Single changes to a minibinder against an Imm1 family immunity protein

The target is an Imm1 family immunity protein from Jatrophihabitans sp.

Target sequence: MRFRYFDPLQQEIVEGELVDSDQVVELVGVVTGLRADCSPALEFADLDGSSLVLGIAHDRAVVLWTTADGTTRHSVGAHADRITFDYFGACTQVPGHYSVPLADAVDAAGGYVDAVSSGAALVGVGGRAARPSLPLALD

Starting binder: SRFEMTAEIERLAREVAGDRPASAVARREGDRYVLQLTIDGVAYRGPVIAATEEDALFLFEFQLKALKRSQ

All structures and outcomes here are computed predictions, and none has been checked by experiment.

Step 1. Serine in place of the binder's Thr52 ranks better than the starting design, and the variant becomes the parent on which further changes are made. Neither residue keeps a steady contact with the target from this loop, and binder Asp55 loses its hydrogen bond to target His97. The contacts do not explain the gain.

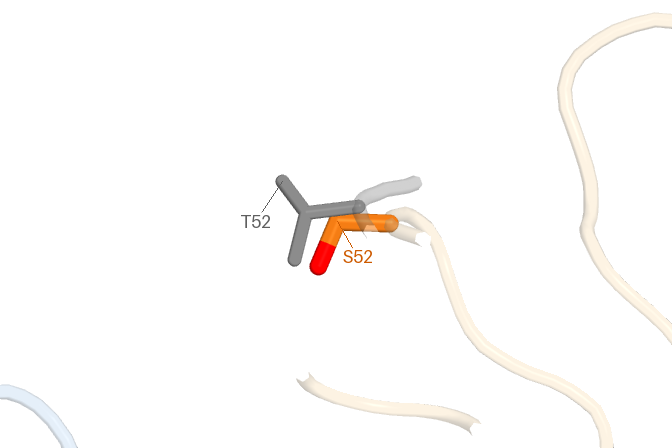
Serine in place of Thr52, old side chain gray and new orange, with no target residue (blue in other close-ups) near enough to draw. Dashes in these pictures mark polar contacts in a single prediction; a bond that most other predictions lack is treated as absent in the text.

Step 2. Isoleucine in place of Ala50 ranks far lower, so the parent stays. The loop alanine only grazes target Leu138, and with isoleucine the binder cannot be placed reliably. There may be too little room here for a branched side chain.

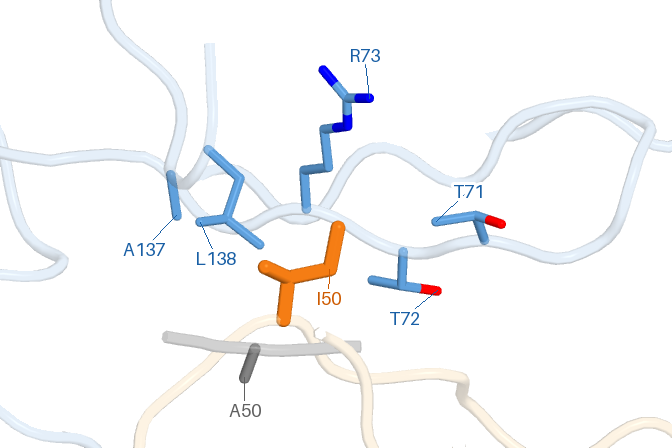
Isoleucine in place of Ala50, with target Thr71, Thr72, Arg73, Ala137 and Leu138.

Step 3. Leucine in place of Pro47, in the binder's third strand, underperforms in silico and is dropped. Where proline brushes target Thr71, leucine packs against it and forms a backbone hydrogen bond with target Thr72. The pose shifts, and binder Ile49 also gains contacts along this target strand. Added contact is evidently not enough, perhaps because the shift spoils the fit elsewhere.

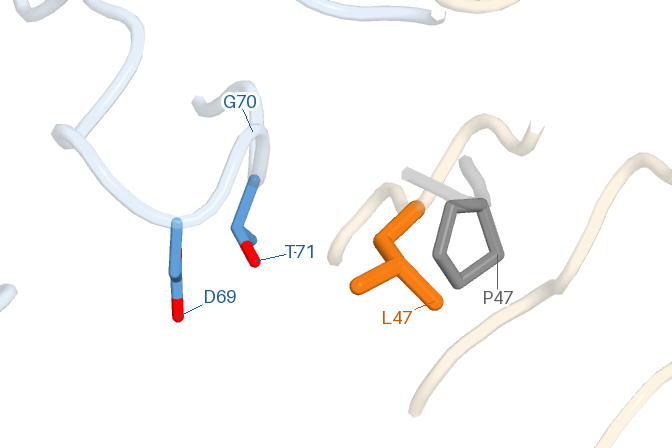
Leucine in place of Pro47, with target Asp69, Gly70 and Thr71.

Step 4. With methionine in place of Phe62, in the second helix, the ranking is about level and the parent stands. Phenylalanine lies against target Val53, Leu64, Thr72 and Tyr87, whereas methionine keeps only Leu64 and Tyr87. Binder Arg32 and Pro47 gain contacts around target Thr71 and Thr72, which may offset the thinner coverage of this largely nonpolar patch.

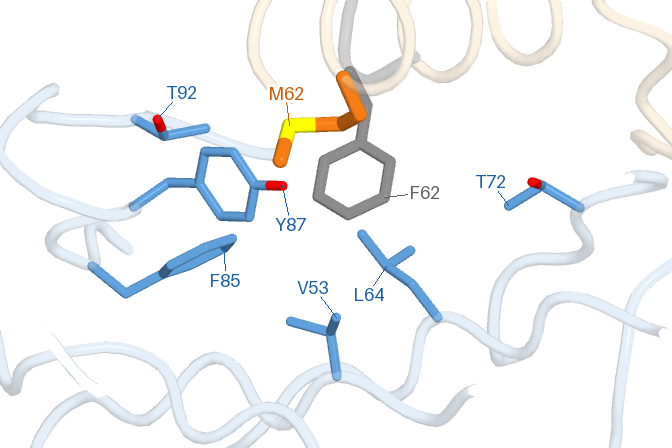
Methionine in place of Phe62, with target residues including Val53, Leu64, Thr72 and Tyr87.

Step 5. Tryptophan in place of Ile49 weakens the modelled interaction and is not kept. Isoleucine rests against target Leu138, while the much larger ring only skims Leu138 and target Thr71. Although binder Asp55 regains its bond to target His97, a compact aliphatic group seems to fit this loop position better.

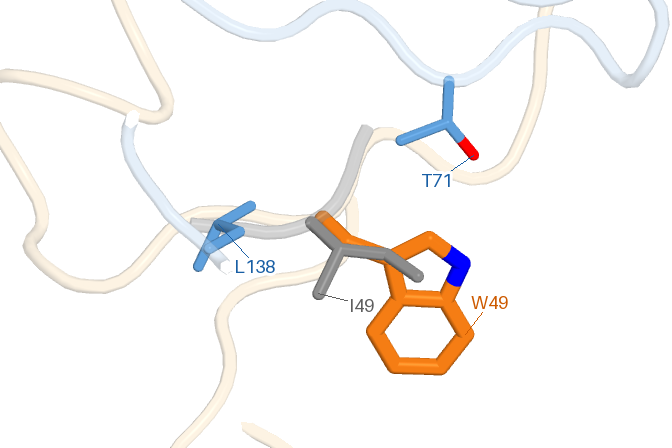
Tryptophan in place of Ile49, with target Thr71 and Leu138.

Step 6. Glutamine in place of Phe62 is predicted to bind far worse and is discarded. The ring's packing around target Leu64 and Tyr87 gives way to an uncertain binding arrangement. Glutamine is close in size to the tolerated methionine, which points to its polar amide as the problem.

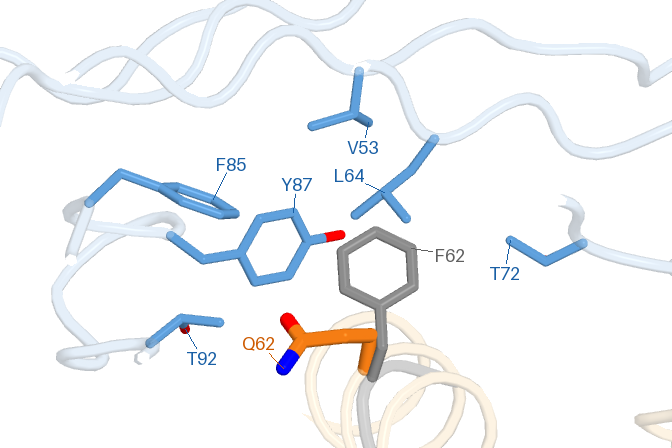
Glutamine in place of Phe62, laid onto the parent's pose, with target residues including Val53, Leu64 and Tyr87.

Step 7. Alanine in place of Leu59, in the second helix, ranks far worse, and leucine stays. In the parent it packs against target His74, but the variant has no dependable docked position. A lone methyl group probably cannot span the gap between helix and target.

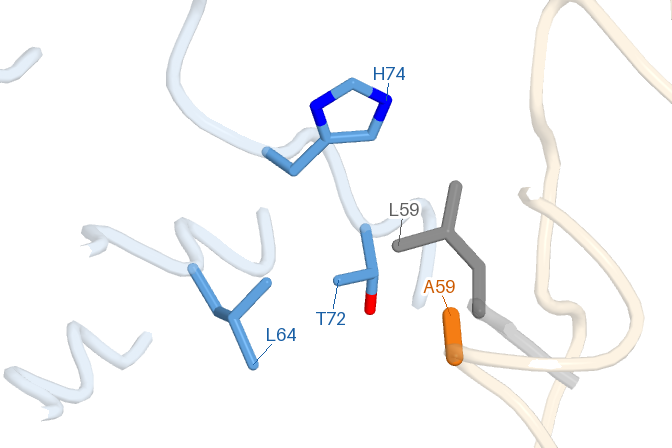
Alanine in place of Leu59, with target Leu64, Thr72 and His74.

Step 8. Tyrosine in place of Phe62 outperforms the parent in silico and is carried forward. The ring still meets target Leu64, Thr72 and Tyr87, though no longer Val53, and binder Asp55 recovers its hydrogen bond to target His97. Tyrosine preserves aromatic packing while adding a hydroxyl that may suit the patch's polar rim, although no hydrogen bond from it appears.

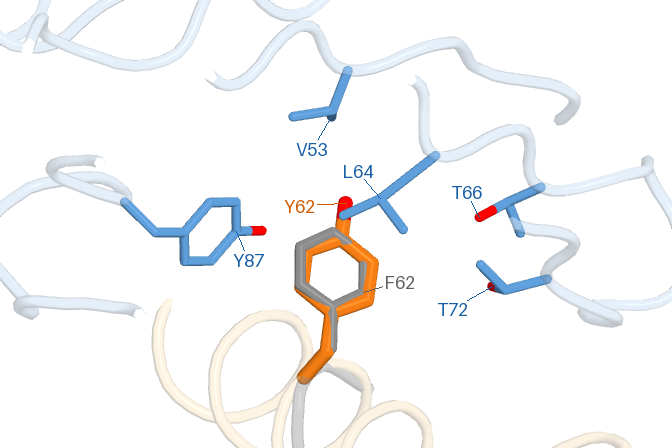
Tyrosine in place of Phe62, with target Val53, Leu64, Thr66, Thr72 and Tyr87.

Step 9. With arginine in place of Tyr62, the modelled interaction gets much weaker, and tyrosine is retained. The ring covers target Leu64, Thr72 and Tyr87, while arginine yields no trustworthy complex. As with glutamine, the likely cost is burying a strongly polar group on a nonpolar surface.

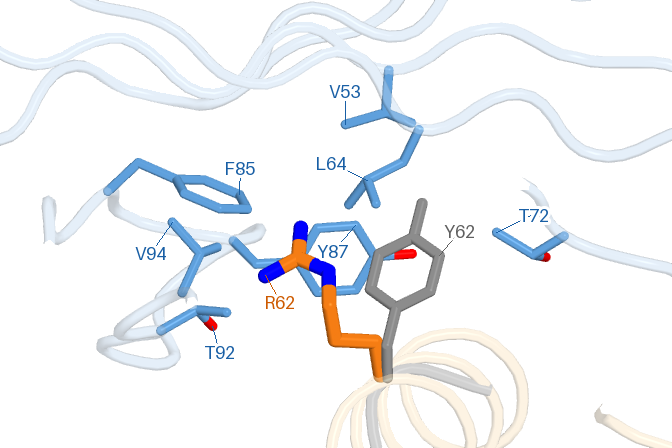
Arginine in place of Tyr62, laid onto the parent's pose, with target residues including Leu64, Thr72 and Tyr87.

Step 10. Isoleucine in place of Asp55, early in the second helix, ranks far lower and is dropped. Aspartate hydrogen-bonds to target His97 and Tyr98 and also packs against Tyr98. Isoleucine's side chain cannot form such bonds, which may be why the binder's placement becomes uncertain.

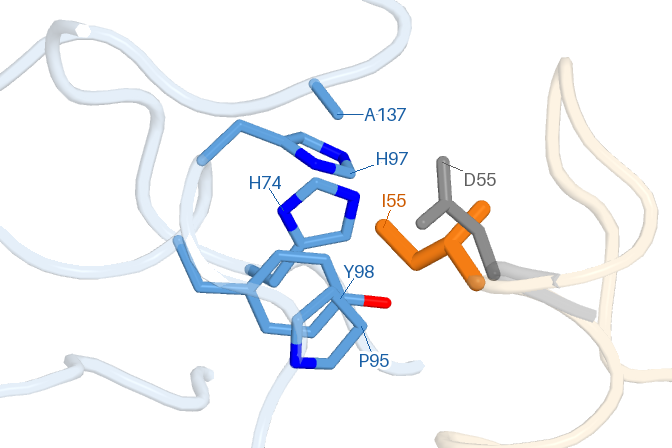
Isoleucine in place of Asp55, overlaid on the parent's pose, with target residues including His97 and Tyr98.

Step 11. Methionine in place of Phe58 underperforms heavily in silico, leaving the parent unchanged. From the second helix, phenylalanine spreads across target Leu64, Thr92, Val94, Pro95 and Tyr98. The variant does not dock convincingly, suggesting that a flexible chain is a poor substitute for a rigid ring even when it is nonpolar.

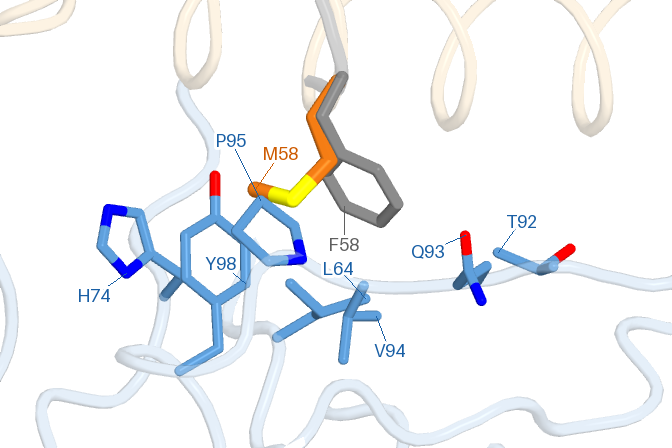
Methionine in place of Phe58, overlaid on the parent's pose, with target residues including Val94, Pro95 and Tyr98.

Step 12. Asparagine in place of Glu54 is predicted to bind much worse and is set aside. Near the start of the second helix, glutamate forms a salt bridge with target Arg82 and leans on target Pro95. Asparagine holds no lasting contact, presumably because it lacks both the charge and the reach.

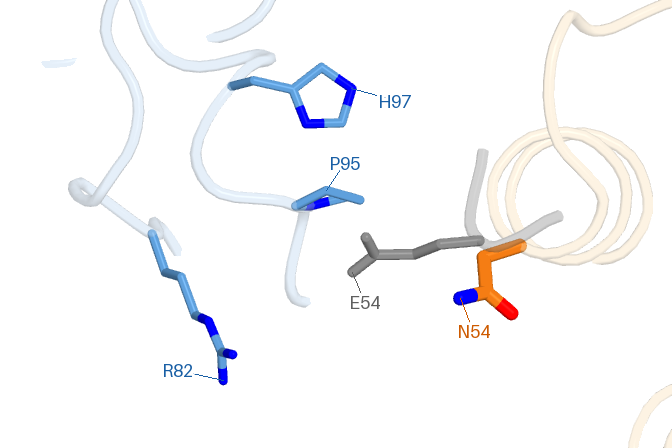
Asparagine in place of Glu54, with target Arg82, Pro95 and His97.

Step 13. Leucine in place of Ala66, further along that helix, ranks far worse, so alanine remains. Both pack against target Tyr87. The variant even adds packing between binder Ile49 and target Thr71, and a hydrogen bond between binder Gln63 and target Thr72, so the contacts leave the drop unexplained.

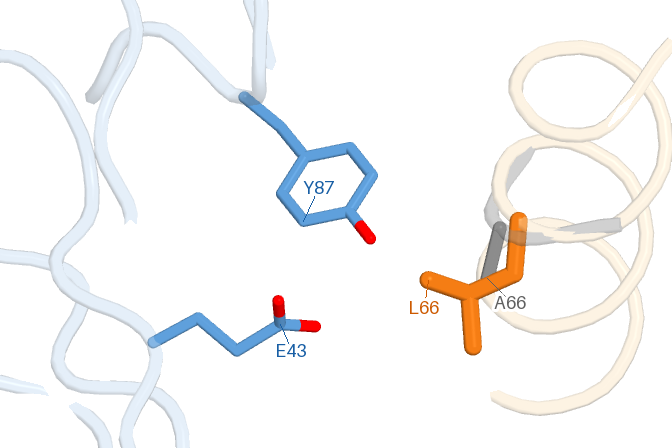
Leucine in place of Ala66, with target Glu43 and Tyr87.

Step 14. Methionine in place of Asp55 sharply weakens the modelled interaction and is rejected. Where aspartate bonds to target His97 and Tyr98, methionine gives no reliable pose. Branched and unbranched nonpolar residues fare alike here, so branching alone is unlikely to be the cause.

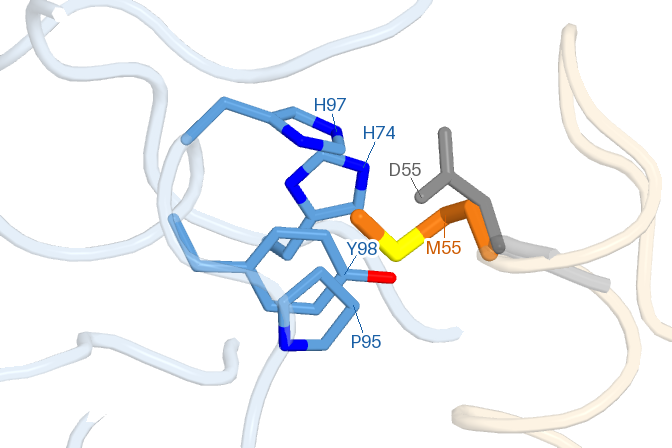
Methionine in place of Asp55, laid onto the parent's pose, with target His74, Pro95, His97 and Tyr98.

Step 15. Proline in place of Phe58 ranks higher, giving a new parent. It keeps the packing against target Pro95 and Tyr98 but gives up target Leu64, Thr92 and Val94, and binder Asp55 loses a hydrogen bond to Tyr98. In exchange, binder Arg32 gains a salt bridge to target Asp69 and a hydrogen bond to target Thr71, and binder Pro47 meets target Gly70. Proline often disrupts helices, but near this helix's start its rigidity may seat the binder in a way that flexible methionine cannot.

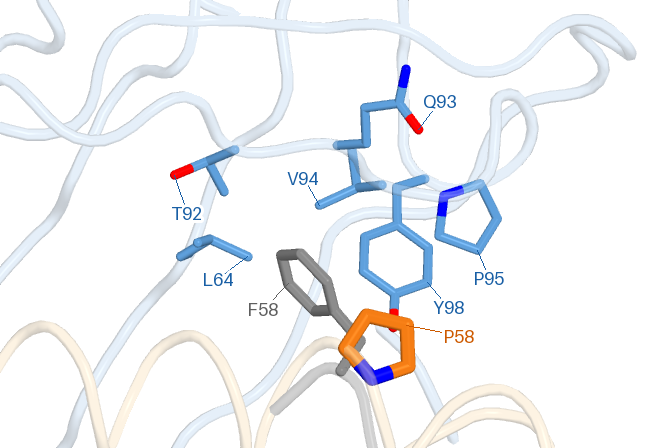
Proline in place of Phe58, with target residues including Leu64, Val94, Pro95 and Tyr98.

Step 16. Valine in place of Ala51 ranks far lower and is not kept. This loop alanine lightly touches target His74 and Ala137, and with valine the complex is poorly defined. As at position 50, extra bulk may crowd the target or distort the loop.

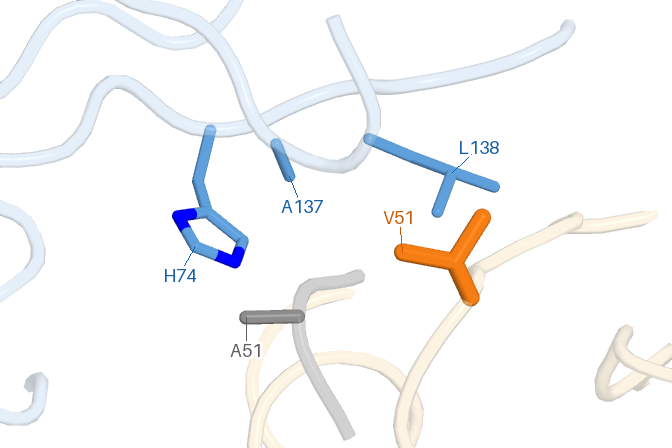
Valine in place of Ala51, overlaid on the parent's pose, with target His74, Ala137 and Leu138.

Step 17. With arginine in place of Glu10, in the first helix, the modelled interaction gets stronger, and the change joins the parent. Neither residue contacts the target steadily, although binder Gln63 gains a hydrogen bond to the backbone of target Gly70. Any benefit of the charge reversal is probably indirect.

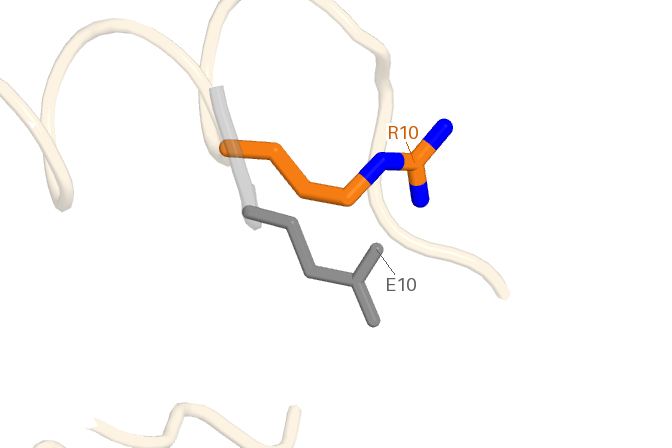
Arginine in place of Glu10, with no target residue near enough to draw.

Step 18. Leucine in place of Ala66, now on the parent carrying Pro58 and Arg10, again ranks far worse and is dropped. Both residues merely graze target Tyr87, but with leucine, binder Leu59 loses its packing against target Tyr98, as does binder Arg69 against Tyr87. The larger residue may disturb how the helix sits, though step 13 shows no such losses.

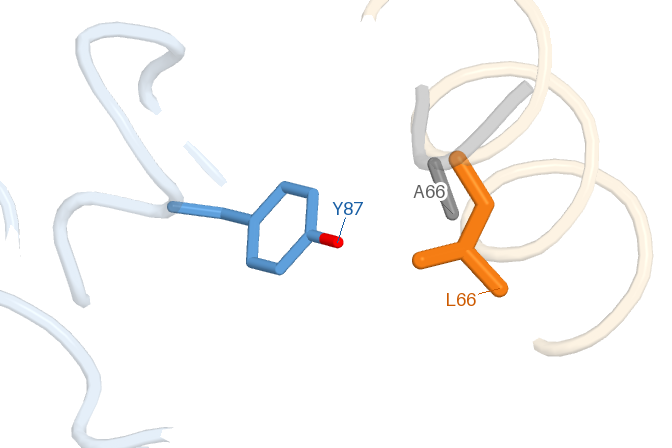
Leucine in place of Ala66, with target Tyr87.

Step 19. Glutamate in place of Asp55 is predicted to bind far worse, and aspartate stays. Glutamate keeps the hydrogen bond to target His97 and the backbone bond to target Tyr98, but no longer packs against either. Taken with isoleucine and methionine, this suggests that the site needs aspartate's short length as well as its polarity.

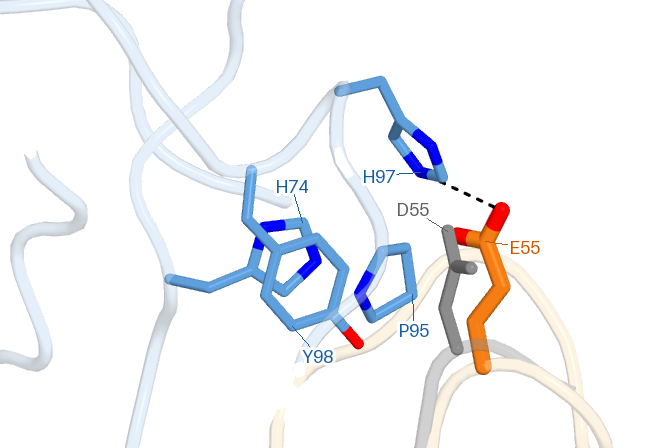
Glutamate in place of Asp55, with target His74, Pro95, His97 and Tyr98.

The best design is the parent from step 17, carrying Arg10, Ser52, Pro58 and Tyr62. It ranks far better than the start, and its interface is predicted with confidence.

Final binder: SRFEMTAEIRRLAREVAGDRPASAVARREGDRYVLQLTIDGVAYRGPVIAASEEDALPLFEYQLKALKRSQ

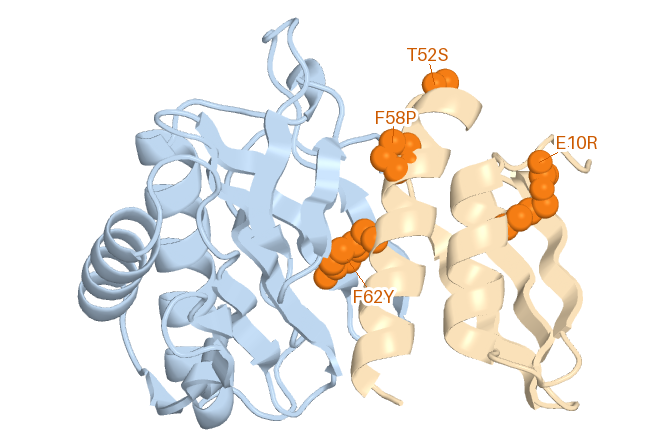
The final complex, target pale blue and binder pale orange, with side chains that differ from the start as orange spheres.

Against this target, the predictions favor an interface carried by the binder's second helix. Position 62 needs a large, mostly nonpolar side chain, best of all tyrosine, which in the final model covers target Val53, Leu64, Thr72 and Tyr87. Position 59 favors leucine's reach to target His74, and position 55 favors aspartate beside target His97 and Tyr98. At 58, next to target Pro95, proline outranks phenylalanine, and methionine falls far behind. Glutamate is preferred to asparagine at 54, although its salt bridge is not among the final contacts.

Alongside the helix, binder Pro47 and Ile49 form backbone hydrogen bonds with target Thr72, and each outranks the larger replacement tried. Binder Arg32, Gln63, Lys65 and Arg69 add polar contacts, including salt bridges from Arg32 to target Asp69 and from Arg69 to target Glu43, but no step tests them. Ser52 and Arg10 improve the ranking without steady contact of their own.

The predictions argue against enlarging the alanines at 50, 51 and 66, trimming Leu59, placing glutamine or arginine at 62, or replacing Asp55, even with glutamate.